# Editing a minibinder against ribosomal protein L7ae

The target is the 50S ribosomal protein L7ae from Lachnospiraceae.

Target sequence: MRIRKLKSMLGIAAKAGKVESGGFCSENCIKSGKAFLVICAENASDRTKKTFKDMCAFRNVTYREVFDKDTLGHVIGKEERTSVAVKDEKIAAVILSLIDVQ

Starting binder: SSLLEEAREHKKFFKEIIRDLKKAADEGDEEQQEKLRKYEEAFKELLRAYVRRVSGEDPSLARLLFKEVLEEE

Predicted structure:
């Protein structure tokens, strides 16, 4: 299962300063053109998911839903988080491949 | 539980990812080989960013960690 690799990759990216988390910070990342991948928690509200989906689509940013809020926060060394924005194009591509391949 | 141990685990993890990609790659397939090279470069860049962030203003620590994770063999 690629879940262990995905968690580790996100954690390392966060430690390297390549991740923003939280709704406000993730939105700013998308709007400023710094986000290459946004991950929203699977148990985020439908309104939150729609907001991030629409923002990402408008800015041509890749959007995925992975993990619950507790897991998403924990893997990046934080408390619960509804969203994460990856600020590095190459690293976002690697993370995306781990999400999309079983 | 030191930063050195953490750095070693990150390097080991990236080696595992690269190993798995090599198993899937056809040596004659230029597109897959280029993807592999891009991943290797991305991991090196990420490890450099990691080391800079965790070493702070400690040049001896930075030197040790860079050697551990980025030294070629």

All structures and binding effects described here are predicted by computation, not measured in a laboratory.

## 1. Variant E45Q

With E45Q, the design is expected to be a much weaker binder. E45, on the binder's second helix, forms a salt bridge with target K90. Glutamine has a similar size but no charge, and the variant cannot be placed reliably on the target, which suggests that the charge pairing matters. The starting design remains the current lead.

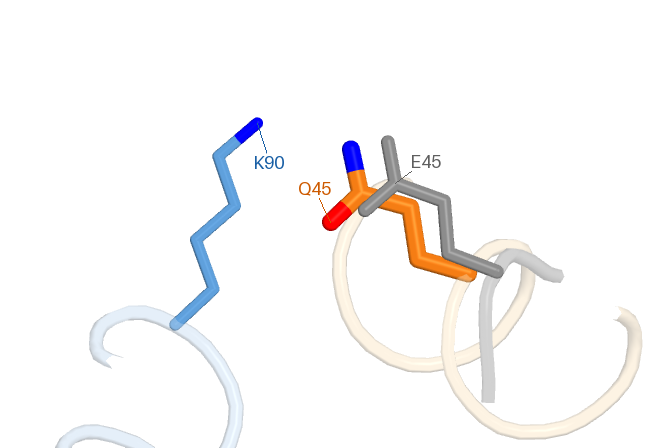
E45Q beside target K90, with the old side chain in gray, the new one in orange and the target in blue. In every panel, a dashed line is a polar contact in that particular model; only those that persist from model to model count as bonds in the text.

## 2. Variant Y39A

Y39A is expected to give a weaker binder. This second-helix tyrosine rests against target V94 and hydrogen-bonds to target S97. Alanine, lacking both ring and hydroxyl, keeps neither interaction, and binder L46 also loses touch with target A13. The tyrosine stays.

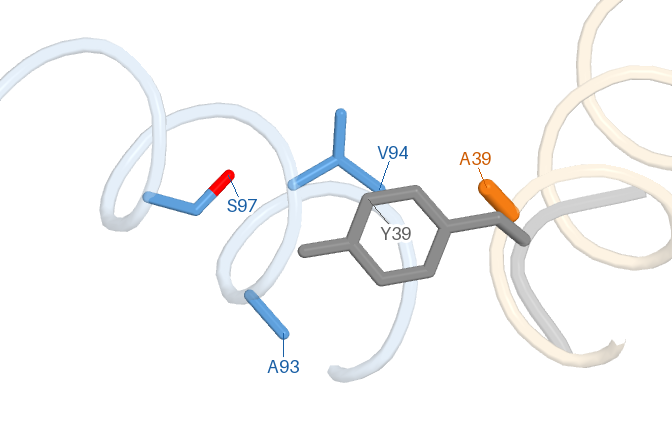
Y39A with target A93, V94 and S97.

## 3. Variant L46V

The L46V variant is expected to be a far weaker binder. From the second helix, L46 nestles among target I12, A13, A16 and I91. With valine, no dependable binding arrangement emerges. Shorter and less suited to helices, valine probably fills this hydrophobic patch poorly, and the edit is dropped.

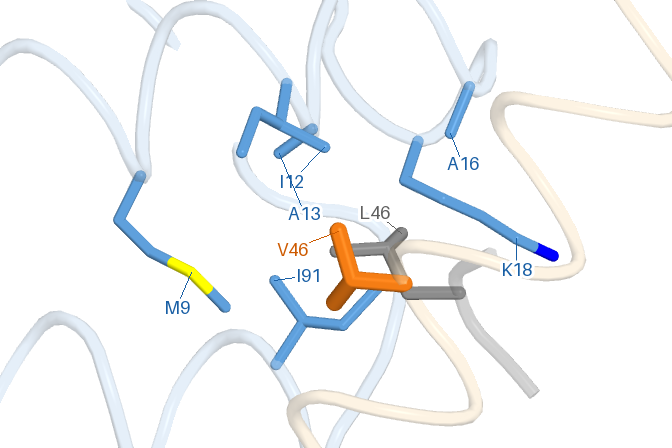
L46V among target M9, I12, A13, A16, K18 and I91.

## 4. Variant E16K

A much weaker binder is expected from E16K. On the first helix, E16 makes a salt bridge with target R4. Lysine would put two positive charges together, which may be why the modelled complex becomes uncertain. The current lead is unchanged.

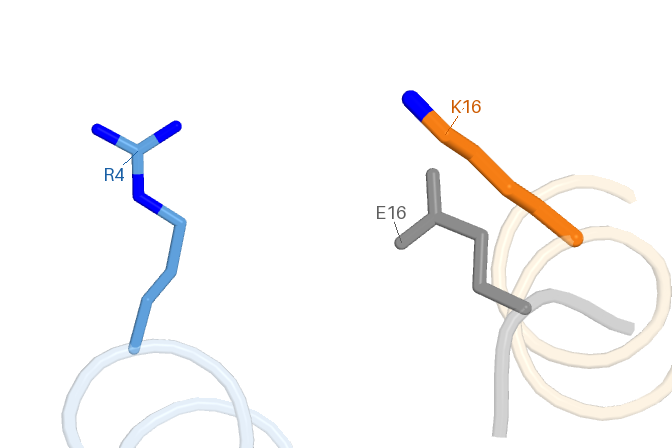
E16K near target R4.

## 5. Variant E45W

E45W is expected to make the design a far weaker binder. Tryptophan cannot replace the salt bridge to target K90, and the binder's placement becomes unreliable. A similarly sized amide and a bulky ring both fare badly here, pointing to the lost negative charge as the shared cause. Glutamate stays.

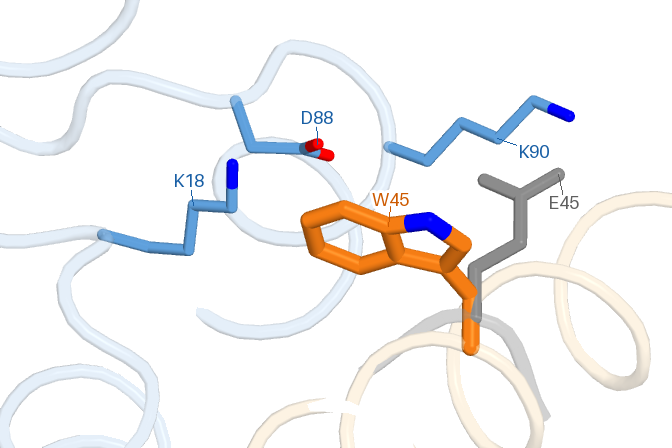
E45W with target K18, D88 and K90.

## 6. Variant A49V

Carrying A49V, the design is expected to be a much weaker binder. A49, on the second helix, only grazes target A16 and K18, yet valine leaves the complex without a trustworthy structure. There may be too little room for a branched side chain. The edit is discarded.

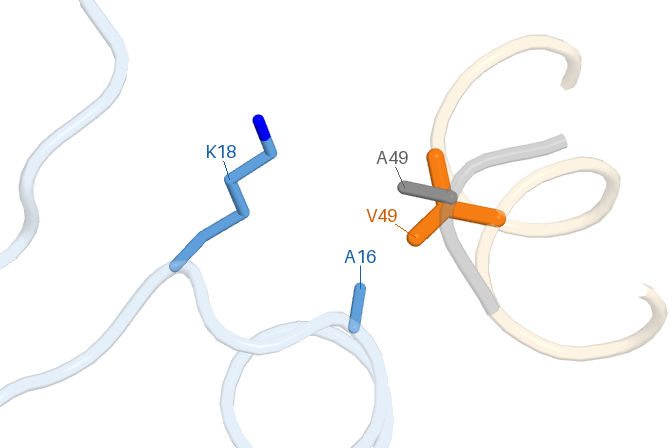
A49V beside target A16 and K18.

## 7. Variant V51I

V51I is expected to give a stronger binder. Neither side chain makes lasting contact with the target from this second-helix position. Elsewhere, binder I17 gains contact with target M9, while binder L46 loses target A13. The extra carbon may adjust how the binder's helices sit together, though the contacts do not establish this. V51I becomes the current lead.

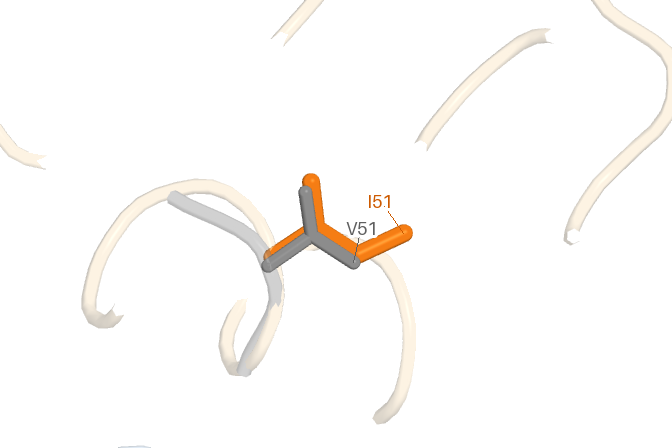
V51I, with no target residue close enough to draw.

## 8. Variant A42P

Adding A42P is expected to produce a far weaker binder. Proline touches target K90 just as alanine does, but binder F14 loses target M9 and I12, and binder I17 trades target M9 for K5. Binder L46 regains target A13. Proline probably distorts the second helix and, through it, the seating of the first. Alanine is retained.

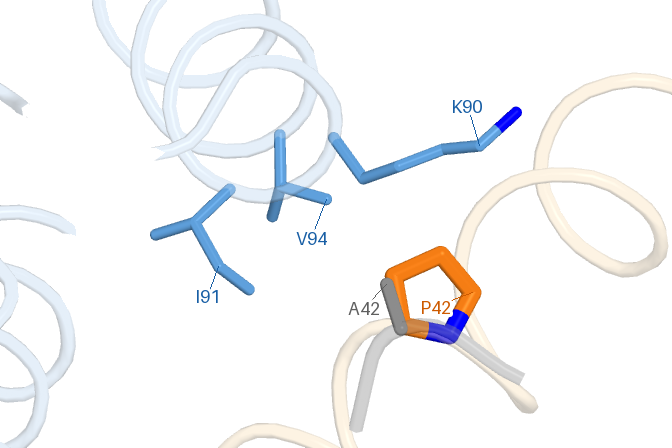
A42P with target K90, I91 and V94.

## 9. Variant A49L

The A49L variant is expected to be a much weaker binder than the current lead. Where alanine brushes target A16 and K18, leucine yields no reliable complex. Leucine is comfortable in helices, so crowding is the simplest inference that covers both it and valine. A49 stays.

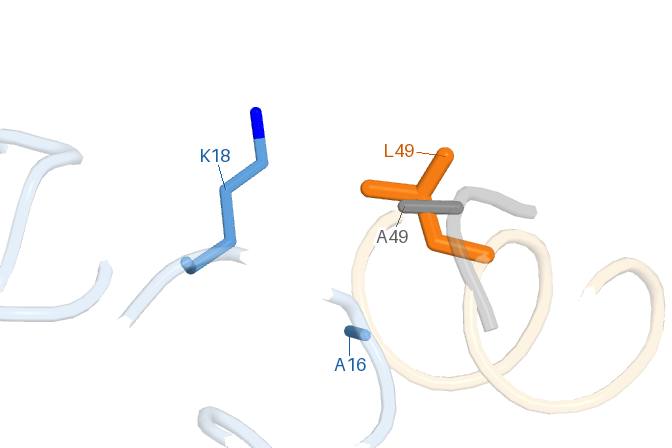
A49L beside target A16 and K18.

## 10. Variant L46V

Made on top of V51I, L46V is expected to give a far weaker binder. In the current lead, L46 lies against target I12, A16 and I91, and shortening it again leaves the binding geometry unresolved. Leucine's reach appears to matter in both backgrounds, and it is kept.

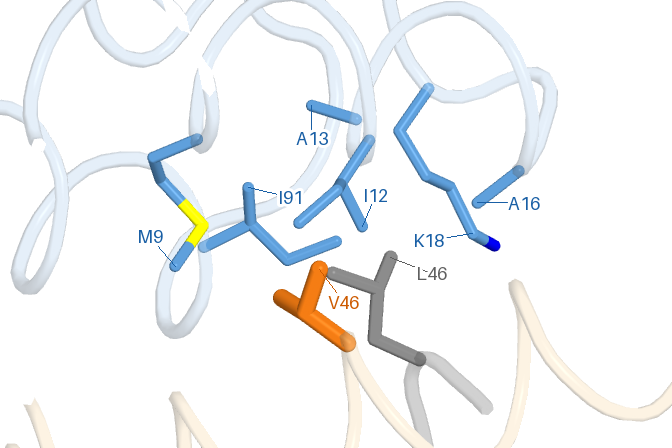
L46V with target M9, I12, A13, A16, K18 and I91.

## 11. Variant E16L

With E16L, a much weaker binder is expected. In the current lead, E16 has no persistent target contact, and leucine makes none either. However, binder I17 loses target M9, and binder Y39 loses its hydrogen bond to target S97. A broken salt bridge cannot explain this result, but both edits at position 16 remove a negative charge that may suit the target's basic first helix. The edit is dropped.

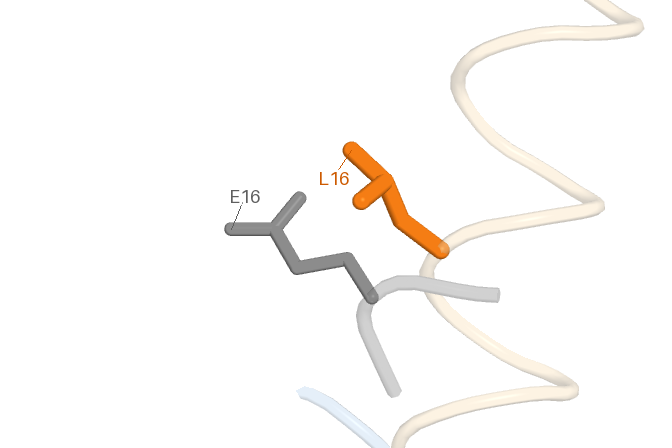
E16L, with the old binder overlaid on the new pose and no target residue near enough to draw.

## 12. Variant F43L

The F43L variant is expected to be a stronger binder. On the second helix, phenylalanine contacts target M9 and V94, whereas leucine keeps only M9. Binder Y39 gains target A93 but loses its hydrogen bond to S97, binder L46 exchanges target I12 for A13, and binder R53 eases away from target G17.

The smaller hydrophobic side chain may let the helix settle more comfortably, although no single contact explains the gain. The current lead now carries F43L+V51I.

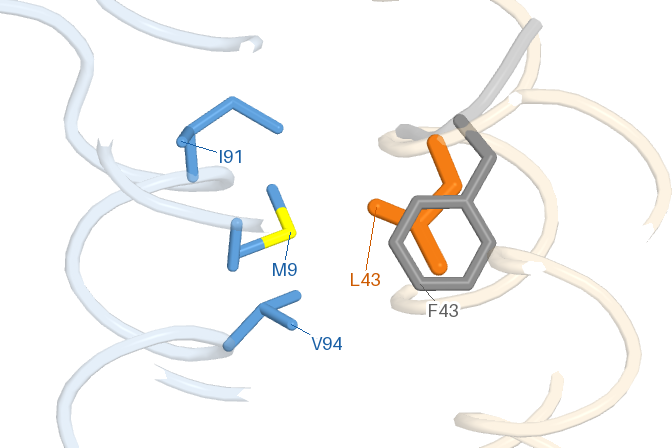
F43L with target M9, I91 and V94.

## 13. Variant E6Q

A stronger binder is expected from E6Q. This first-helix glutamate forms a salt bridge with target K15 in the starting design, but only skims it in the current lead. Glutamine has no sustained target contact and nothing else shifts, so the contacts leave the gain unexplained. E6Q joins the current lead.

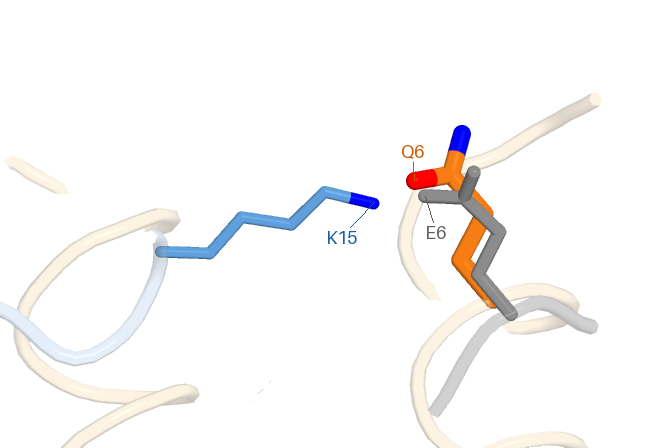
E6Q near target K15.

## 14. Variant S60A

With S60A, the design is expected to be about as strong a binder as before. Position 60 lies on the binder's third helix, where neither serine nor alanine engages the target. The edit is not carried forward.

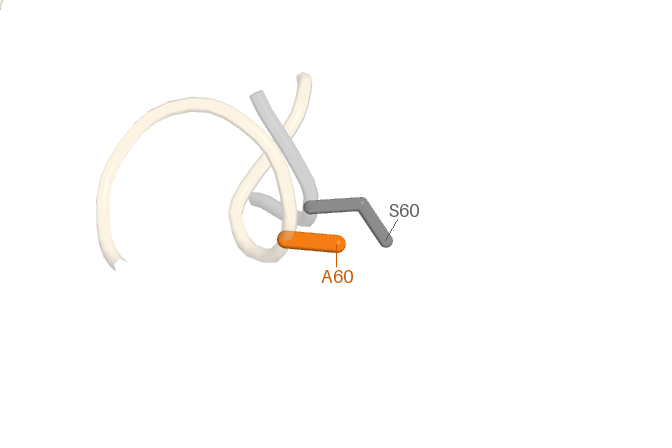
S60A, with no target residue within drawing distance.

## 15. Variant I17V

I17V is expected to make the design a stronger binder. In the current lead, this first-helix isoleucine touches target L98. Valine instead meets target K5 and M9, and binder D20 also comes to rest against K5. Trimming one carbon may let this stretch fit more closely along the target helix. The current lead becomes E6Q+I17V+F43L+V51I.

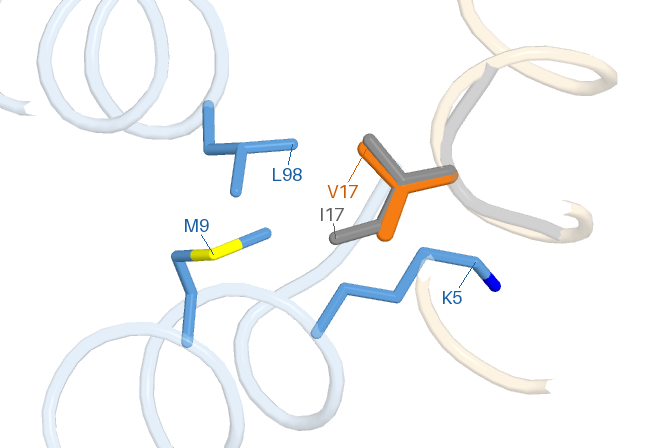
I17V with target K5, M9 and L98.

## 16. Variant V17Y

The V17Y variant is expected to be a weaker binder. Tyrosine retains target K5 and M9 and extends to V94 and L98, while binder L46 regains target I12. Binder D20, however, no longer nestles against target K5. The large ring may compromise the close fit, so touching more of the target is not necessarily a benefit. Valine stays.

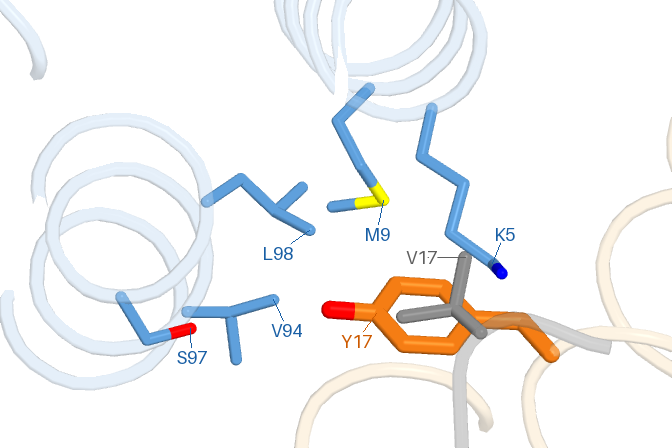
V17Y among target K5, M9, V94, S97 and L98.

## 17. Variant R53P

R53P is expected to give a much weaker binder. Late in the second helix, R53 makes only glancing contact with target K15, A16 and G17. Proline holds no contact there, although binder L43 gains target V94. Because proline cannot donate a backbone hydrogen bond, disruption of the helix is a plausible cause. The edit is discarded.

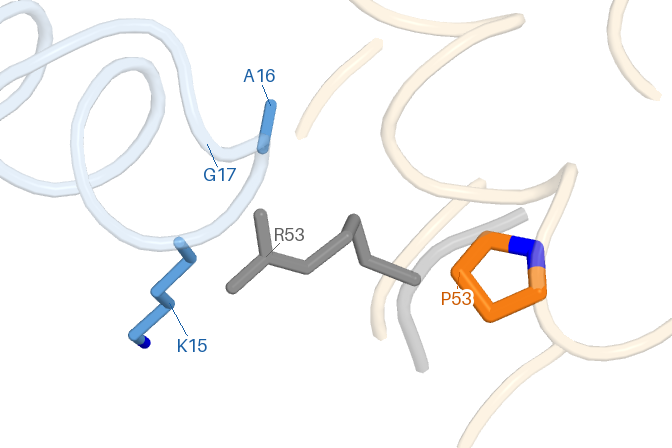
R53P beside target K15, A16 and G17.

## The final design

The best design overall is E6Q+I17V+F43L+V51I, which is expected to be a much stronger binder than the starting design.

Final binder: SSLLEQAREHKKFFKEVIRDLKKAADEGDEEQQEKLRKYEEALKELLRAYIRRVSGEDPSLARLLFKEVLEEE

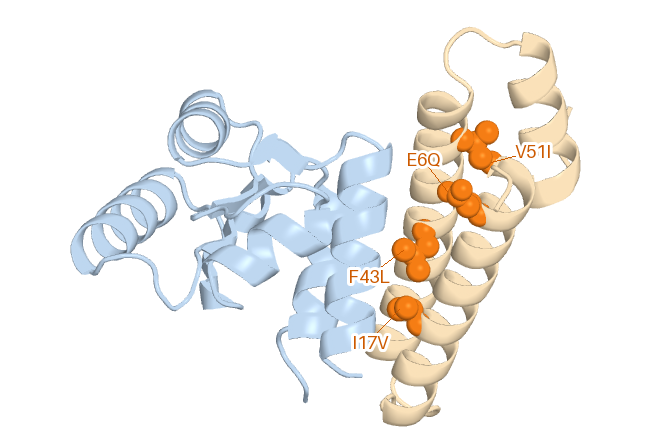
The final complex, with the target in pale blue, the binder in pale orange and the side chains that differ from the start as orange spheres.

## What this target wants from a binder

The predictions favor two helices presenting a hydrophobic face with acidic edges. On the binder's first helix, H10, F13, F14 and V17 together cover target K5, S8, M9 and I12. On the second, L43 meets target M9, L46 sits among target A13, A16 and I91, and Y39 lies along target A93, V94 and S97. Binder A42 and Y50 rest against target K90 and K15, respectively. Around this core, binder E16, D20 and E45 form salt bridges with target R4, K5 and K90, in that order.

Fit appears to count for more than bulk. Among the binder residues tried, the predictions prefer valine at 17, tyrosine at 39, leucine at 43 and 46, and alanine at 49. Glutamine at 6 and isoleucine at 51 help without holding the target directly. The predictions argue against removing the negative charge at 16 or 45, shortening 39 or 46, enlarging 17 or 49, and placing proline in the second helix at 42 or 53.